Side-chain swaps in a nanobody against an ArsR family regulator

The target was an ArsR family transcriptional regulator from Armatimonas: MTNYTLDMPTLERIAPTIRVLSHPLRLRILDFLEKSGSPQRVTEIVDASEGAQQAIVSQQLKIMRDSGILSAERRGNCVYYSISNRASLYFLDCIRTHESN

The starting nanobody, numbered sequentially along its chain, was: EVQLVESGGGLVQPGGSLRLSCAASGFDLQYILSIGWVRRAPGKGEELVARISPIDGSTSYADSVKGRFTISADISKNTAYLQMNSLRVEDTAVYYCARSNLLRADSVSEWAYWGQGTLVTVSS

Predicted structure:
């Protein structure tokens, strides 16, 4: 018996999350949200996205929310996004750890 | 706007206990990878004492404090704690709270947003 084998149900559950995160702008958004440490408005996320258009960023935010990676919360006239998926944070840490050397 | 404010330091005899608090503002502990404690003793450099990742509760400690210190986080109060038991004279230091965007930040240079520090003096 080996502790190294993942079963297929686990792989089927995780693969969609990995597919969604396999996108540079979504990774940029994830990186910004974790560094901020608090929910952020769409305009703040756009400002952090290094020239991406607001419509494009809004589309990525919706995709990430619909997949369960982000949560959206309405506060007054603004919608705020935050990271709500633990696996996404572990993935971000992996990228940072391997790219920082 | 991000701030960490330490409290709970003081004078204690060897063998005593103290609990340090680190109140966070400008961010929520539940959204970050690591918060921890660094200490600086007189005439010495910085030592990473303890780290906790609020997302999964994982912790690590310096060998010098293992078994004596316990780090914890209370998300509802946005506060991290360091319970220090069986204190020794060599634990005398200014204790700083800090955060990191790495889960396993093991170098002091990977820590940011240092608080003002709280002095712990252990002497008889």
């Amino acid at each position: 018996m080996t502790n190294y084998t993942l079963d297929m149900p686990t792989l089927e559950r995780i693969a969609p999350t990995i597919r969604v995160l396999s996108h540079p702008l979504r990774l940029r958004i994830l990186d910004f949200l974790e560094k901020s440490g608090s929910p952020q408005r769409v305009t703040e996320i756009v400002d952090a996205s290094e020239g991406a258009q607001q419509a494009i960023v809004s589309q990525q935010l919706k995709i990430m929310r619909d997949s369960g990676i982000l949560s959206a919360e309405r506060r007054g006239n603004c919608v705020y996004y935050s990271i709500s998926n633990r696996a996404s944070l572990y993935f971000l840490d992996c990228i940072r750890t391997h790219e920082s050397n | 706007e991000v701030q960490l404010v330490e409290s709970g330091g003081g004078l204690v005899q060897p063998g005593g206990s103290l609990r340090l608090s680190c109140a966070a503002s400008g961010f929520d502990l539940q959204y970050i990878l690591s918060i921890g404690w660094v200490r600086r003793a007189p005439g010495k450099g910085e030592e990473l004492v303890a780290r906790i990742s609020p997302i999964d509760g994982s912790t690590s400690y310096a060998d010098s404090v293992k078994g004596r210190f316990t780090i914890s986080a209370d998300i509802s109060k946005n506060t991290a704690y360091l319970q220090m038991n069986s204190l020794r004279v060599e634990d005398t230091a200014v204790y700083y709270c800090a955060r990191s965007n790495l889960l396993r930040a093991d170098s002091v240079s990977e820590w940011a947003y240092w608080g003002q520090g709280t002095l712990v003096t252990v002497s008889s």

All structures and binding effects here were model predictions, and experiments might show something different.

The first variant, Tyr31→Thr in the nanobody's CDR1, underperformed the starting design in silico. The tyrosine had rested against the target's Gly37, Ser38, Pro39 and Ser82, and with threonine no reliable complex emerged. A short, branched side chain probably could not cover that patch as the ring had.

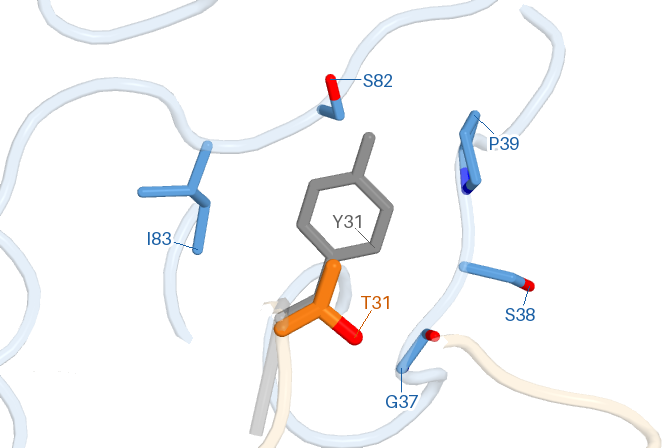
Tyr31→Thr is overlaid on the earlier pose, with the old side chain gray, the new one orange, and target Gly37, Ser38, Pro39 and Ser82 blue. Throughout, dashed lines are the polar contacts of just the one model drawn; some don't hold up in repeat predictions, and the text doesn't count them.

Next door, Ile32→Phe was predicted to diminish binding. The isoleucine had only grazed target Glu34 and Gly37, yet the variant could not be placed with confidence. Those faint contacts did not explain the loss, though a bulky ring may have disturbed CDR1 itself.

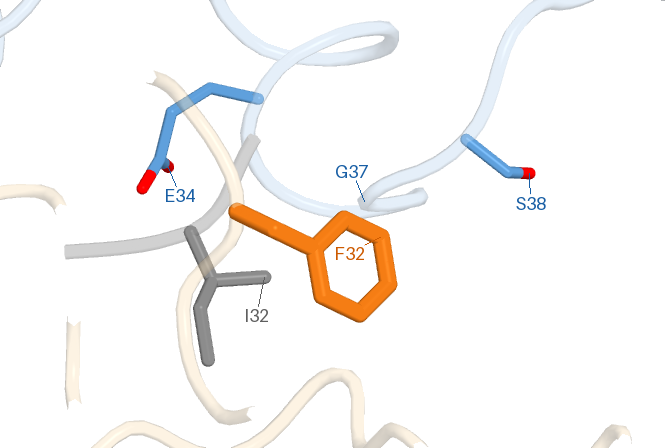
Ile32→Phe is shown beside target Glu34, Gly37 and Ser38.

In CDR3, Leu103→Ile came out about level by the score, so the starting design remained the current lead. Both isomers lay against target Tyr90 and Asp93 and made a backbone hydrogen bond to Asp93. Either shape seemed to serve.

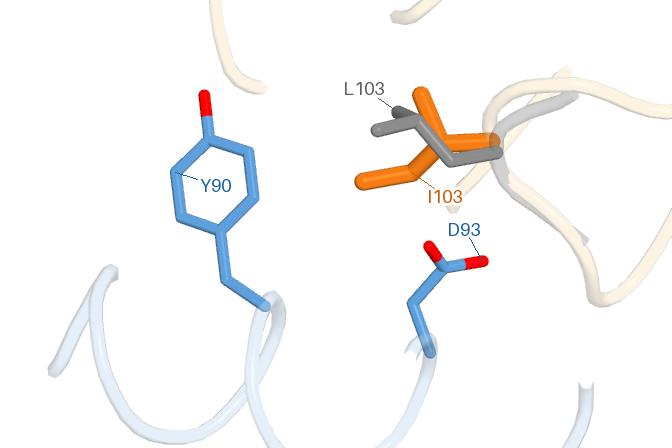
Leu103→Ile is shown with target Tyr90 and Asp93.

Ile55→Arg/Leu103→Val, spanning CDR2 and CDR3, was inferior by the score. The binder's Ile55 had packed against target Leu89 and Tyr90, with a backbone hydrogen bond to Arg86, while Leu103 had shared Tyr90. The variant had no dependable binding mode. A charge on that hydrophobic patch or the shorter reach of valine could have been responsible.

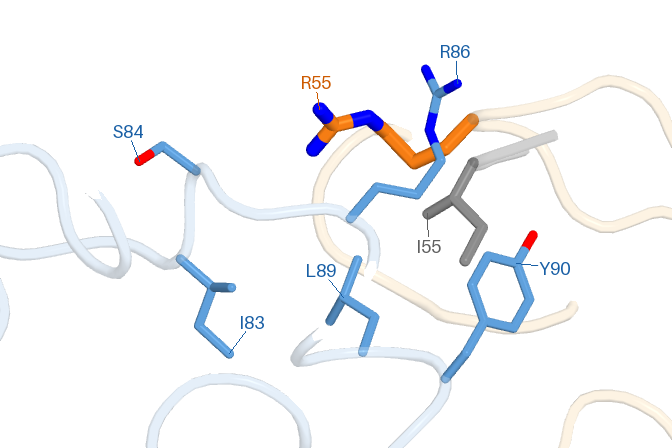
Ile55→Arg is shown near target Arg86, Leu89 and Tyr90.

The pair Leu33→Ala/Asn101→Ser underperformed in silico. In the current lead, Leu33 of CDR1 met target Glu34 and Asn101 of CDR3 met target Arg96, each through packing and a backbone hydrogen bond. With both shortened, the docking became uncertain, perhaps from lost packing, although the two effects could not be separated.

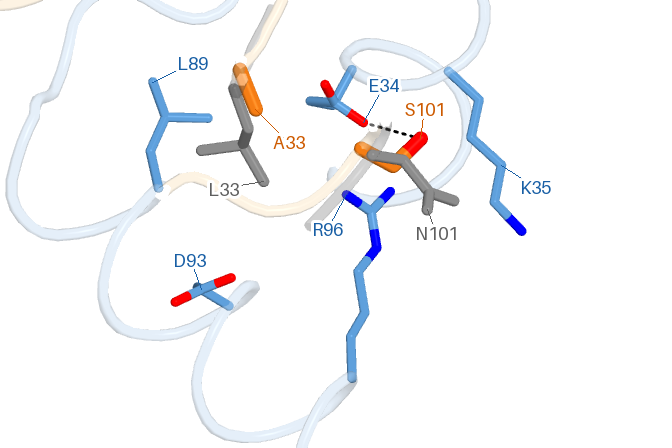
Leu33→Ala/Asn101→Ser is shown among target Glu34, Lys35, Leu89, Asp93 and Arg96.

Changing that leucine alone, Leu33→Asn, was predicted to diminish binding. No convincing arrangement replaced its contacts with target Glu34. Asparagine is close to leucine in size but polar, which suggested that hydrophobic character mattered here.

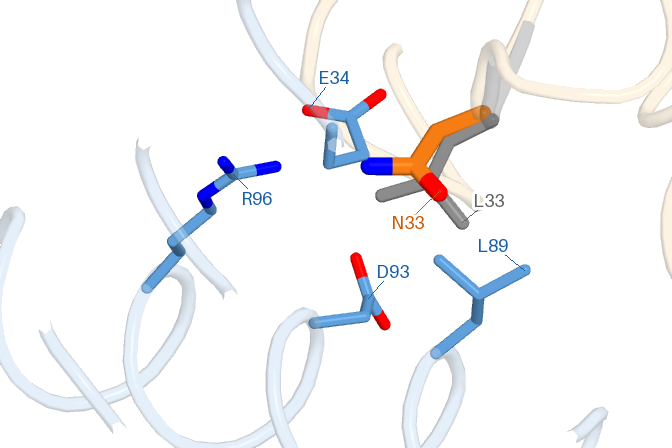
Leu33→Asn is overlaid on the earlier pose beside target Glu34, Leu89, Asp93 and Arg96.

With Arg99→Thr in CDR3, the design was inferior by the score. The arginine had donated a hydrogen bond to the backbone of target Lys35. Threonine was presumably too short to span that gap, and the nanobody's placement became doubtful.

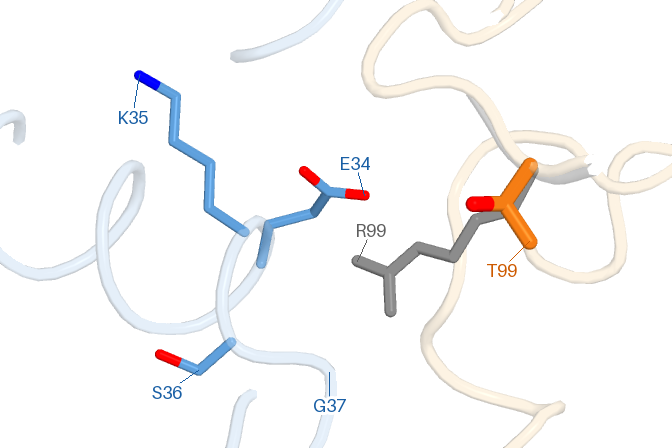
Arg99→Thr is superimposed on the earlier pose near target Glu34, Lys35, Ser36 and Gly37.

Back in CDR1, Asp28→Glu outperformed the starting design in silico and became the current lead. Before and after, the residue's main chain formed a hydrogen bond with the main chain of target Gly37. The swap kept the charge and added one methylene, and the unchanged contact left the gain unexplained.

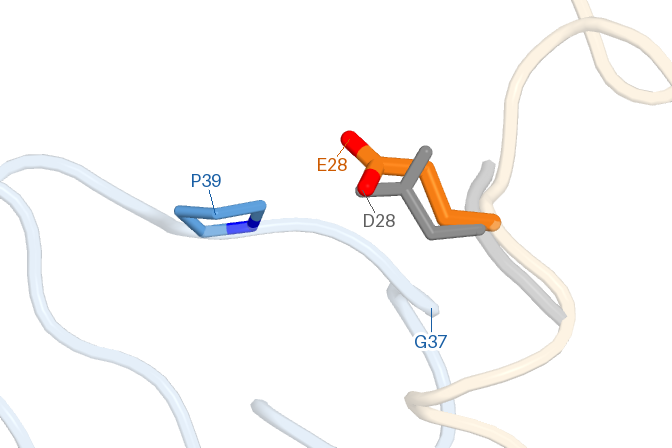
Asp28→Glu is shown with target Gly37 and Pro39.

On that background, Ile55→Phe in CDR2 was predicted to diminish binding. Isoleucine had leaned on target Leu89 and Tyr90, whereas phenylalanine kept Leu89 but traded Tyr90 for Asn85 and Arg86. The ring apparently fitted this helical surface less well than a compact aliphatic group.

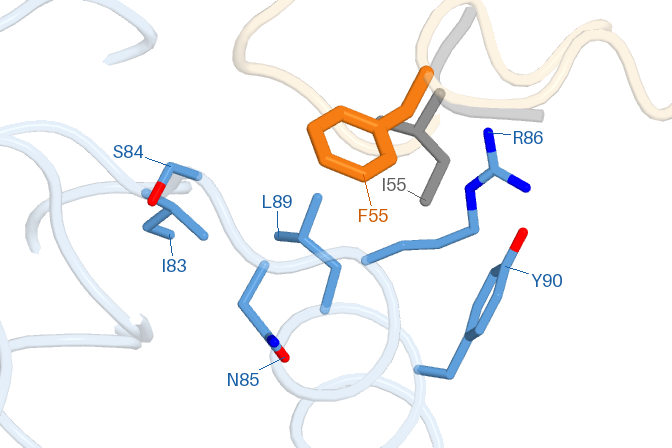
Ile55→Phe is shown among target Asn85, Arg86, Leu89 and Tyr90.

Leu33→His underperformed the current lead in silico. Leucine, by now touching target Leu89 as well as Glu34, gave way to a ring lying against Glu34, Leu92 and Asp93. Histidine kept the backbone bond and added hydrogen bonds to target Glu34, Arg96 and the main chain of Leu89. Burying polar groups means stripping away water, and the new bonds may not have repaid that cost.

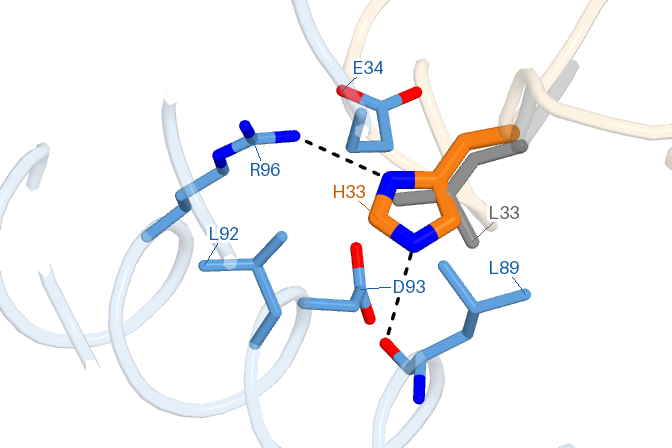
Leu33→His is shown with target Glu34, Leu89, Leu92, Asp93 and Arg96.

At the same position, Leu33→Tyr was far inferior by the score. Leucine's fit against target Glu34 and Leu89 was replaced by no credible complex. Tyrosine was plausibly too large for a site that seemed to prefer a medium-sized, nonpolar side chain.

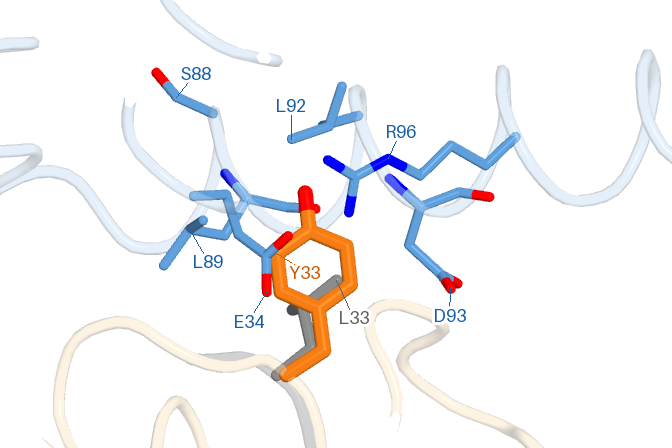
Leu33→Tyr is overlaid on the earlier pose among target Glu34, Leu89, Leu92 and Asp93.

Tyr31→Glu was predicted to diminish binding sharply. The ring that had covered the target's Gly37 to Pro39 loop and Ser82 was gone, and the pose was unresolved. As with threonine, the loss of a broad, flat surface was a likely cause, and a charge there may have added to the penalty.

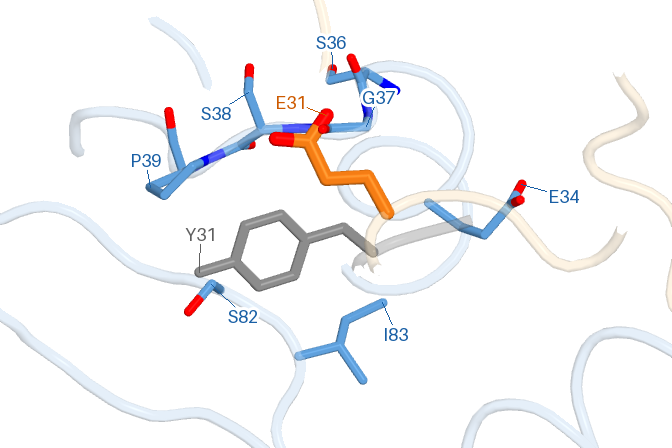
Tyr31→Glu is superimposed on the earlier pose by target Gly37, Ser38, Pro39 and Ser82.

In CDR3, Leu102→Val underperformed in silico. Leucine had lain along target Arg96, while valine merely brushed Asp93 and Thr97. One carbon shorter, it probably could not reach the arginine, whose long side chain offers a packing surface despite its charge.

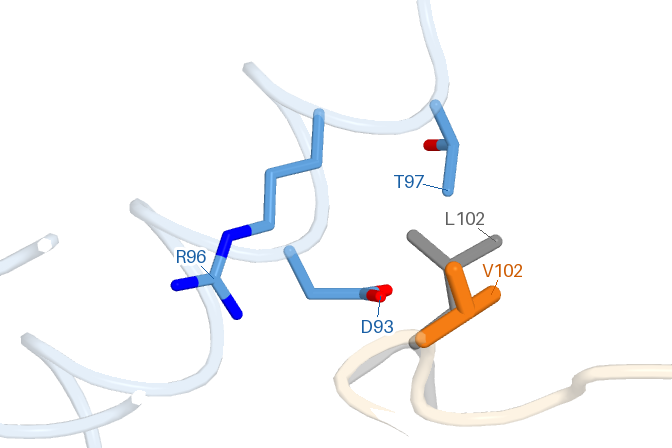
Leu102→Val is shown beside target Asp93, Arg96 and Thr97.

One position earlier, Asn101→Phe was superior by the score and joined Glu28 in the current lead. Phenylalanine kept the backbone hydrogen bond to target Arg96, but its packing moved from Arg96 to Lys35. The binder's Arg99 also gained a salt bridge with target Glu34. The ring may have helped both by covering the hydrocarbon part of the lysine and by settling CDR3 so that those charges could pair.

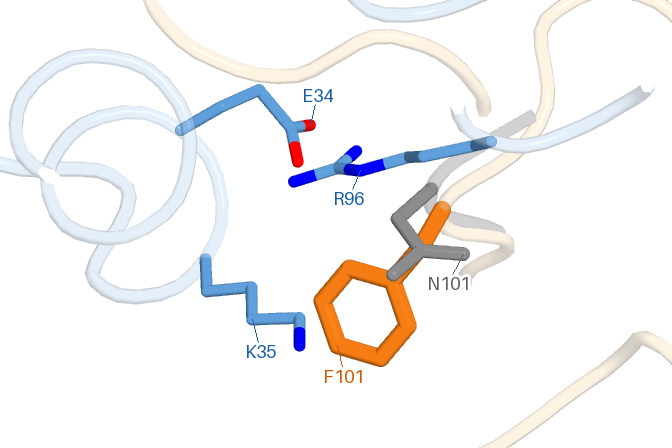
Asn101→Phe is shown with target Glu34, Lys35 and Arg96.

Phe27→Pro/Asp56→Ser, in CDR1 and CDR2, underperformed by a wide margin in silico. The binder's Phe27 had sat against target Gly37, and its Asp56 had both touched and hydrogen-bonded to target Tyr90. No trustworthy pose remained. Proline could have bent CDR1, or serine could have fallen short of the tyrosine, but neither swap was tried alone.

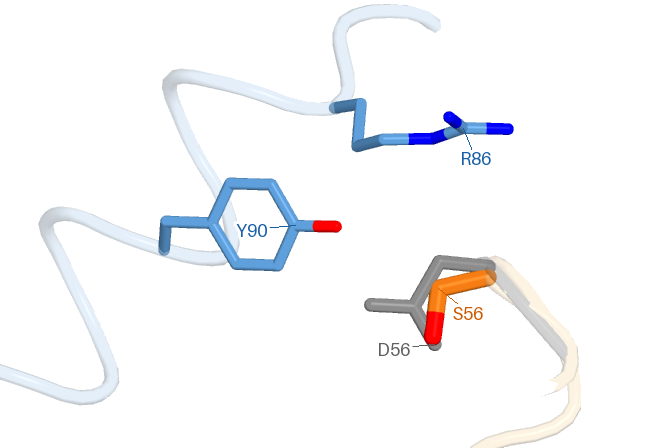
Asp56→Ser is overlaid on the earlier pose near target Arg86 and Tyr90.

Within CDR3, Arg99→Trp/Phe101→His was predicted to diminish binding greatly. Arg99 had bonded to the backbone of target Glu34 and Lys35 and paired with the Glu34 carboxylate, while Phe101 had engaged target Lys35 and Arg96. The variant found no clear seat on the target. Tryptophan cannot form that salt bridge and histidine is more polar than phenylalanine, so either may have contributed.

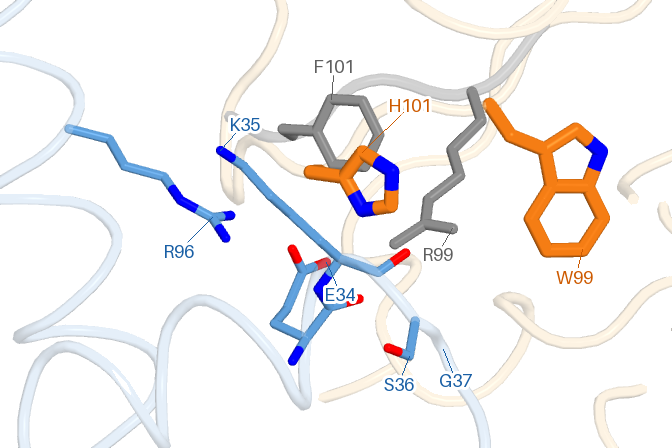
Arg99→Trp/Phe101→His is superimposed on the earlier pose with target Glu34, Lys35 and Arg96.

Leu103→Ile/Asp106→Leu, also in CDR3, was predicted to boost binding, and both swaps were kept. Ile103 preserved leucine's contacts with target Tyr90 and Asp93, and binder position 106 made no lasting target contact in either form. Elsewhere, the binder's Leu33, Ile55 and Phe101 gained packing against target Asp93, Arg86 and Arg96, respectively, while Ile55 and Asp56 stopped packing against Tyr90. The earlier neutral result for Leu103→Ile hinted at an indirect effect of Leu106, but the background had changed, so the credit stayed with the pair.

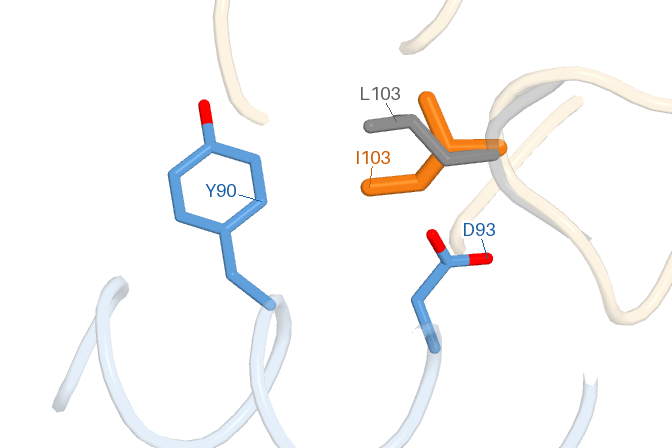
Leu103→Ile is shown against target Tyr90 and Asp93.

That variant was the best overall, carrying Asp28→Glu/Asn101→Phe/Leu103→Ile/Asp106→Leu. It far outperformed the starting design in silico, and its interface was modelled with confidence.

Its sequence was: EVQLVESGGGLVQPGGSLRLSCAASGFELQYILSIGWVRRAPGKGEELVARISPIDGSTSYADSVKGRFTISADISKNTAYLQMNSLRVEDTAVYYCARSFLIRALSVSEWAYWGQGTLVTVSS

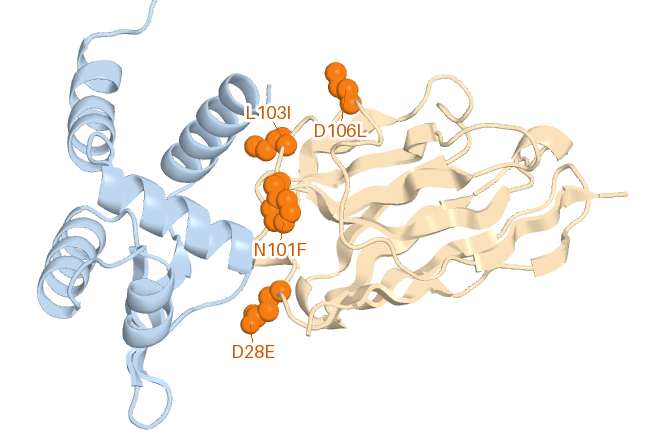
The whole final complex is shown with the target pale blue, the binder pale orange, and side chains that differ from the start as orange spheres.

Taken together, the predictions favored a binder that gripped two parts of the target, the stretch from Glu34 to Pro39 and the helical surface from Arg86 to Arg96. Against the first, they favored a broad aromatic ring at binder position 31, a medium-sized nonpolar leucine at 33, and a long, positive arginine at 99 to reach Glu34 and the neighboring backbone. The binder's Phe27 and Glu28 met target Gly37, with glutamate preferred over aspartate for no evident reason, and its Phe101 bridged the two regions through target Lys35 and Arg96.

Along the helical surface, the favored binder had aliphatic side chains, namely isoleucine at 55, leucine at 102 and either isomer at 103, with Asp56 bonding to target Tyr90. Leucine at binder position 106 was supported only alongside Ile103. The predictions argued against a small or charged residue at 31, phenylalanine at 32 or 55, a polar or bulky residue at 33, and shorter side chains at 99 or 102. Well-fitted nonpolar packing, even against charged target residues, appeared to count for more than extra hydrogen bonds.